The target is a putative acetyltransferase from Actinomycetes.

Target sequence: MSDNDAAGDGIEIREVAVDSAEAAALLRTYFDDVAGRYYGRPAAEAELDEAMAADPSDAFSPPHGAFLMARRGDEPVGCVGLAPLSEGVLELGRMFVLPAVRGRGLGTRLLNAAEEIARGRGAPAIRLNTRHDLVEARALYRANGYGEIPAYTDGPYAEVFFEKRLR

Starting binder sequence: ETIFQRAIKALEKIFREAGIKNDEAVREHAIHVVFPFLGGPPTPEQLELRKKLFEKYGIKYEEVGNKIISSEEEFEKFLEKLLQ

In silico complex, binder last:
Amino acid sequence: MSDNDAAGDGIEIREVAVDSAEAAALLRTYFDDVAGRYYGRPAAEAELDEAMAADPSDAFSPPHGAFLMARRGDEPVGCVGLAPLSEGVLELGRMFVLPAVRGRGLGTRLLNAAEEIARGRGAPAIRLNTRHDLVEARALYRANGYGEIPAYTDGPYAEVFFEKRLR
Amino acid sequence: ETIFQRAIKALEKIFREAGIKNDEAVREHAIHVVFPFLGGPPTPEQLELRKKLFEKYGIKYEEVGNKIISSEEEFEKFLEKLLQ
């Protein structure tokens, strides 16, 4: 048993290398989930390969970023990453929980673990971008002290942005 | 180079010629056209741009809520026509 199993469900959260085989496999599942929500079907394999190359995860690496993985035993079941922005601010991304373990507070546990890392690094804030149509994600962030802010990117992406000041 | 990579480059040229000067924005717009599921839903301007591109190249699509959806076959045709 582990101190990380605060919910008693056998799930532990640890920092891992984002380029490890297990992280890559879980991230592929994450990208397929995002594509599936858009199309209503799985993405083609070549489409996933190229989409992941176009939106790479390497920024979720030390010393300036981090990648956290939740495991049930040896099974990866969720993840979250932190990537550097400017002025020491970190951007949260790759928040993902497998369907089979949703509704158990794992999203909050992943968010808290990411915030602990950010505080340990002296980050003044965590920022993130979330889709307007992801209502449960917005509720998660609001419940954990995140407030909506104006957009901090000028790309074609979602309009809902959040920030939590850590200092 | 894959067809996806070549299509992104072609779109970057189109967007730069249309007046988008920020290199990061040019690339993000191009990526979003090729992989619409990355990031969040597009702005109204991006939805209109996607419709215009599909119509320009004779691509059949449906507008479903805030999405512009084509079949896999029609999207493959779109990518090929961008490269002609």

All structures and binding effects described here come from computation, not measurement.

## Mutant 1

What do T2->S, E24->K and F37->Y do to the starting binder?

Predicted affinity increases, and this mutant becomes the current lead. In the binder's central loop, Y37 keeps phenylalanine's contacts with target V34, A35, Y38, Y39, E47 and A51. It adds a hydrogen bond to target E47, although the loop's backbone bonds to target R131 disappear. Binder S2 hydrogen-bonds to target E50, where threonine only packed, and K24 grazes target T153. The new bonds to glutamates may explain the gain.

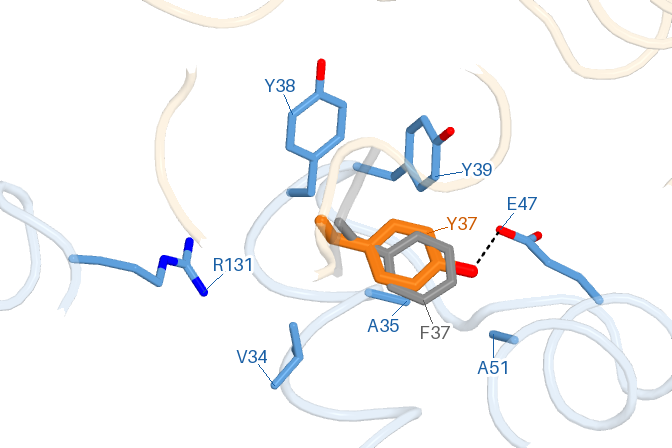
F37->Y, with the old side chain gray, the new one orange, and target V34, A35, Y38, Y39, E47, A51 and R131 blue. Dashes in these pictures mark polar contacts in a single prediction; the text goes by what most predictions agree on, which may be fewer bonds.

## Mutant 2

How does the current lead respond to I31->Q, R50->Q and E72->I?

Predicted binding is far weaker. Among these helical binder positions, Q31 trades packing against target A54 for a hydrogen bond to its backbone, Q50 loses a faint contact with target Y38, and I72 rests against target R41. These modest changes do not explain so large a loss.

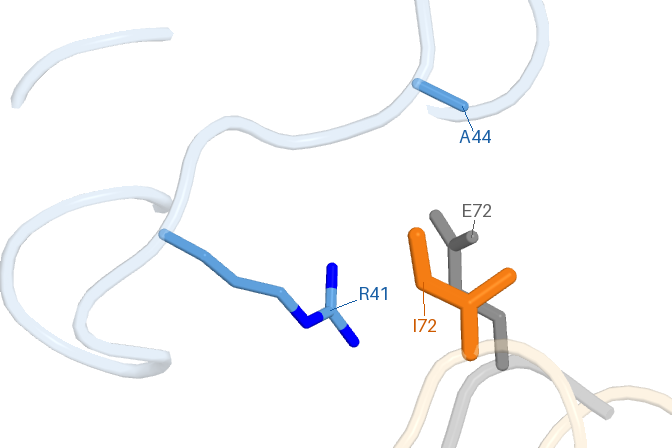
E72->I beside target R41 and A44.

## Mutant 3

What follows from I68->K and I69->A in a binder strand?

The calculation disfavors the pair. Binder I68 made a backbone hydrogen bond to target Y38, and I69 lay against target Y38 and Y39. Now K68 only brushes target R41, A69 has no lasting contact, and the binder shifts. The strand's hold on the tyrosines probably helps position it.

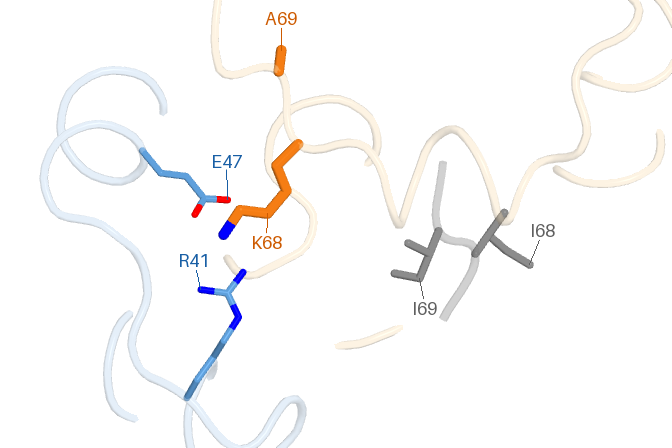
I68->K and I69->A near target R41 and E47, with the old binder overlaid on the new pose.

## Mutant 4

How does the same strand take K67->Q and I68->F?

Predicted affinity is much lower, and the binder cannot be placed reliably. Binder K67 lay against target Y38 and hydrogen-bonded to the backbone of target R37 and Y38. The shorter, neutral glutamine may lose those bonds, or a ring at position 68 may disturb the strand.

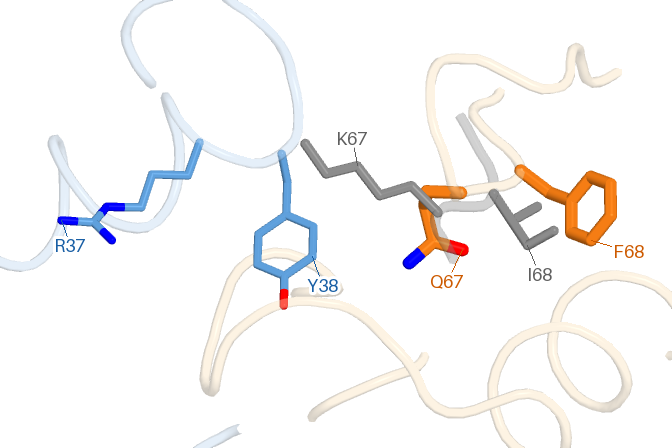
K67->Q and I68->F with target R37 and Y38.

## Mutant 5

What is the effect of Q5->G, F35->K and L38->Y?

This mutant is far inferior by the score, and its placement is uncertain. Binder Q5 hydrogen-bonded to target E50, F35 covered target E47, E50, A51 and A54, and L38 met target F31 and A51. Despite the nearby glutamates, lysine may replace a flat ring poorly, and tyrosine may crowd leucine's site.

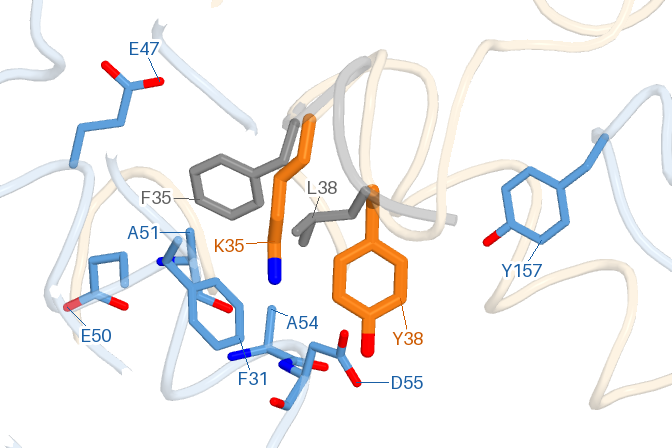
L38->Y and F35->K overlaid on the earlier pose, with target F31, E47, E50, A51 and A54.

## Mutant 6

Where do P36->R, K67->R and E72->K take the design?

Predicted affinity falls sharply, leaving no dependable bound structure. Binder P36 and K67 both leaned on target Y38, while E72 lightly touched target R41 and A44. Losing proline may loosen the loop, and added positive charge may be unwelcome near target R37 and R41.

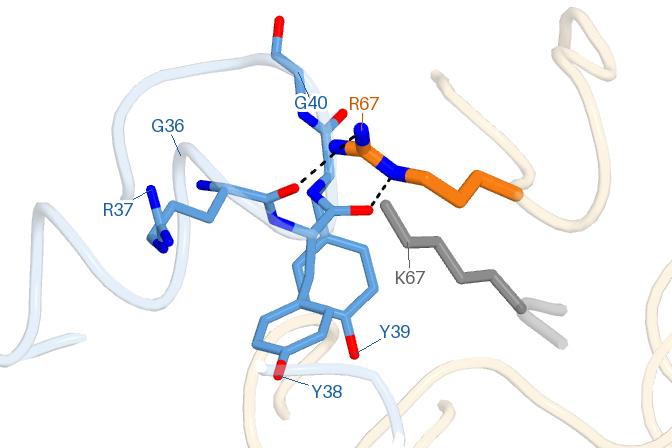
K67->R beside target R37, Y38 and Y39.

## Mutant 7

How do P36->L, Y37->L and P41->Y in the central loop fare?

They are strongly disfavored by the calculation, which settles on no clear arrangement. Binder P36 and Y37 both contacted target Y38, while P41 sat against target R131 and H132 and bonded backbone to backbone with target A158. Replacing both prolines and the aromatic ring plausibly spoils the loop's shape and fit.

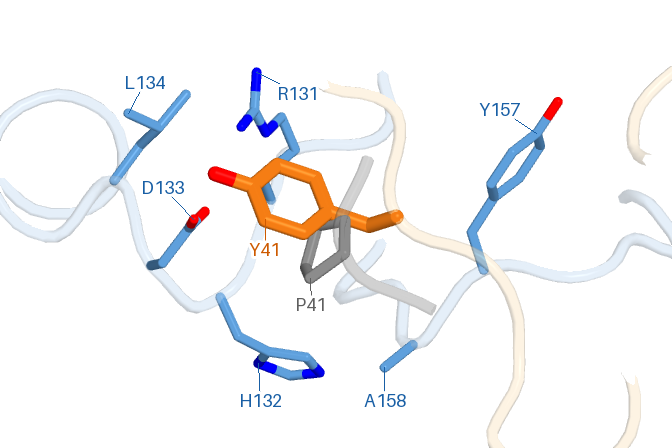
P41->Y overlaid on the earlier pose, near target R131, H132 and A158.

## Mutant 8

What happens with H29->D and Q46->E in the binder's helices?

Predicted affinity is essentially unchanged, and the current lead stays. Both positions move their contacts from target P156 to Y157, with binder D29 adding a hydrogen bond. Backbone bonds to target P156 and A158 vanish while another forms to target R41, so gains and losses may cancel.

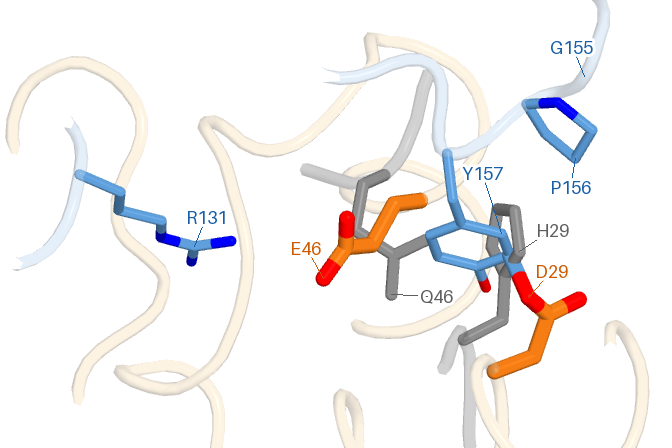
H29->D and Q46->E with target R131, G155, P156 and Y157.

## Mutant 9

What comes of P36->I, L38->V and G39->Y?

Predicted binding weakens greatly, and no trustworthy complex emerges. Binder P36 contacted target Y38, L38 reached target F31 and A51, and G39 skimmed target R131 and Y157. Valine may be too short at position 38, or tyrosine too bulky at 39, but the causes cannot be separated.

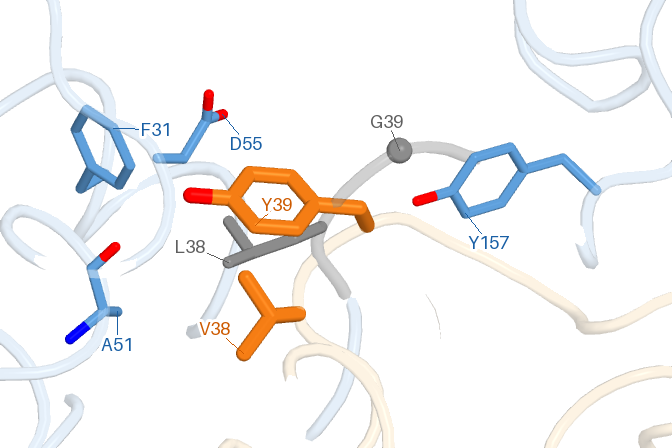
L38->V and G39->Y overlaid on the earlier pose, with target F31, A51, D55 and Y157.

## Mutant 10

How does a mutant with Q5->N, E28->K and I68->L compare?

It is superior by the score and becomes the current lead. Binder E28 only grazed the target loop from D154 to Y157, whereas K28 settles against G155, P156 and Y157. Lysine may better suit this neighborhood, which includes the acidic target D154 and E159. Binder N5 and L68 give up hydrogen bonds to target E50 and Y38, respectively, yet either could still contribute.

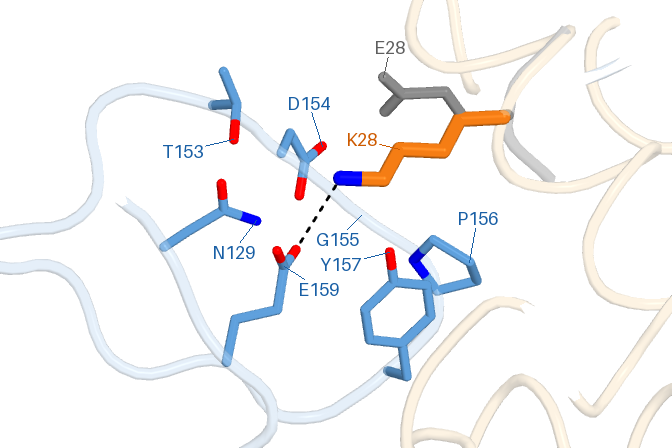
E28->K beside target D154, G155, P156, Y157 and E159.

## Mutant 11

What results from Y37->F, E45->K and L68->I?

Predicted affinity decreases. Binder F37 keeps tyrosine's packing partners but lacks the hydroxyl to bond with target E47. Binder position 45 stays out of steady contact, and 68 remains marginal, so the lost bond is the likeliest visible cause.

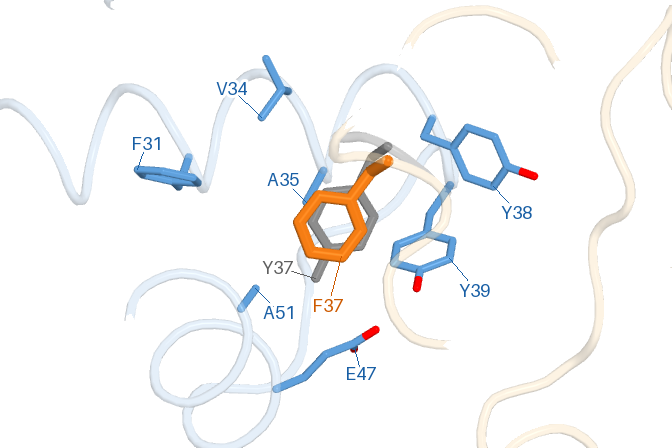
Y37->F among target V34, A35, Y38, Y39, E47 and A51.

## Mutant 12

What if only Y37->F and L68->I are made?

Predicted affinity is again lower than the current lead's, so the drop does not require E45->K. The bond to target E47 disappears, and binder K28 also loses contact with target P156 and Y157. This supports a role for the hydroxyl without ruling out L68->I.

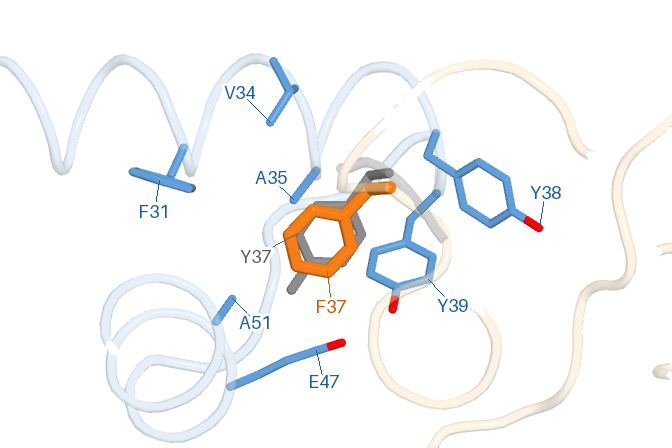
Y37->F with target F31, V34, A35, Y38, Y39, E47 and A51.

## Mutant 13

How do I31->M and F35->N affect the design?

The calculation heavily disfavors them and yields no reliable placement. Binder I31 touched target A54, and F35 spread across the target helix from E47 to A54. Small, polar asparagine probably cannot cover that surface, though methionine may share the blame.

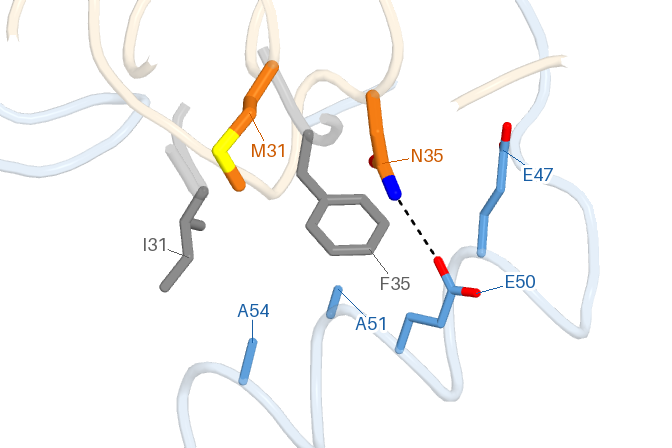
F35->N and I31->M with target E47, E50, A51 and A54.

## Mutant 14

What do N5->Q, D23->E and L68->I bring?

Predicted binding is weaker. Binder Q5 brushes target E50, E23 makes no lasting contact, and I68 regains its backbone bond to target Y38, while binder K28 slips off target Y157. The contacts give no clear explanation. Every mutant restoring I68 has scored lower, hinting that leucine is preferable.

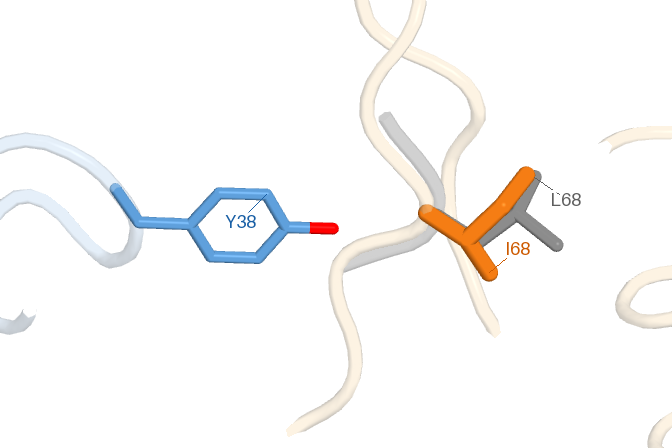
L68->I beside target Y38.

## Mutant 15

What is the outcome of Y37->E and P42->A?

Predicted affinity drops steeply, and the bound arrangement is unresolved. Binder Y37 filled a largely nonpolar site and bonded to target E47. Glutamate would likely lose that packing and repel E47. Binder P42 had only slight contact with target P156 and Y157, but may stiffen the loop.

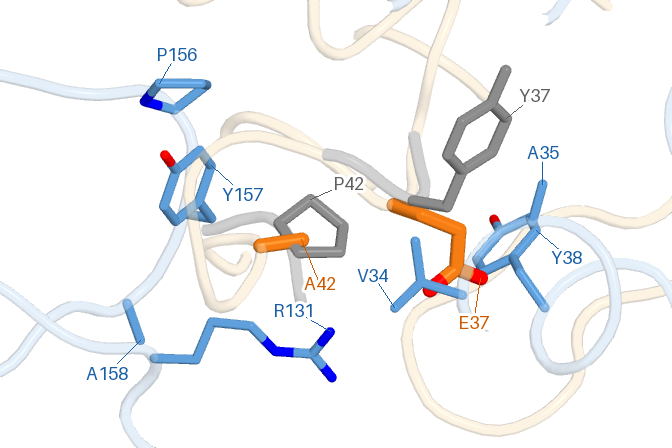
Y37->E and P42->A overlaid on the earlier pose, with target V34, A35, Y38, P156 and Y157.

## Mutant 16

How do G39->V and S71->Q in the binder's loops perform?

Predicted binding is stronger, and both mutations are kept. Where glycine made only glancing contact, binder V39 lies against target Y157 and forms a backbone hydrogen bond to target R131. Binder Q71, like serine, merely grazes target R41, making valine the likelier contributor. Elsewhere, binder R27 and H29 gain hydrogen bonds to target A54 and Y157, respectively, while some packing against target A54 and P156 is lost.

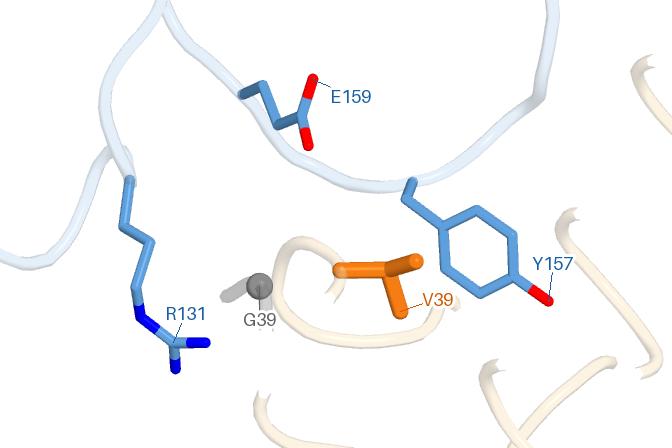
G39->V with target R131, Y157 and E159.

## What the predictions favor

Mutant 16 is the best design overall, with a confidently modelled interface and far higher predicted affinity than the start. It carries T2->S, Q5->N, E24->K, E28->K, F37->Y, G39->V, I68->L and S71->Q.

Final binder sequence: ESIFNRAIKALEKIFREAGIKNDKAVRKHAIHVVFPYLVGPPTPEQLELRKKLFEKYGIKYEEVGNKLISQEEEFEKFLEKLLQ

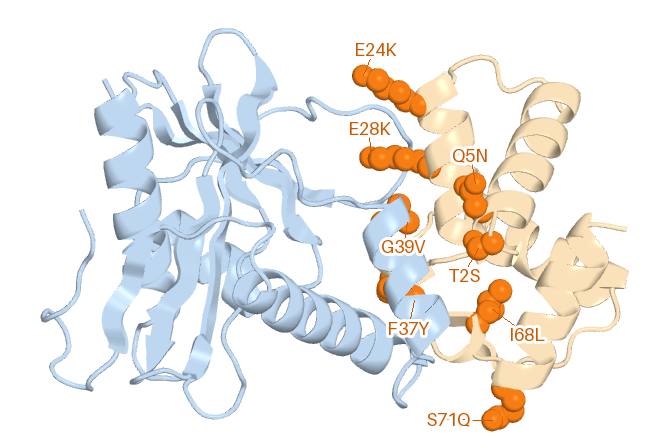
The final complex, with the target pale blue, the binder pale orange, and side chains that differ from the start as orange spheres.

Because mutations always came in groups, preferences at single positions are inferences. The binder's central loop carries the interface. The predictions favor an aromatic F35 over target A51 and A54, Y37 packing between target helices and bonding to E47, L38 against target F31, and a compact, nonpolar V39 beside target Y157, with the prolines at 36, 41 and 42 retained.

Around that loop, they favor a small hydrogen-bonding side chain at binder position 2 for target E50, and lysine at 28, which forms a salt bridge with target E159 in the final model. Binder K67, L68 and I69 hold target Y38. The predictions disfavor combinations that replace the rings at 35 or 37 with nonaromatic side chains, remove the loop's prolines, alter L38 or K67, or shrink I69.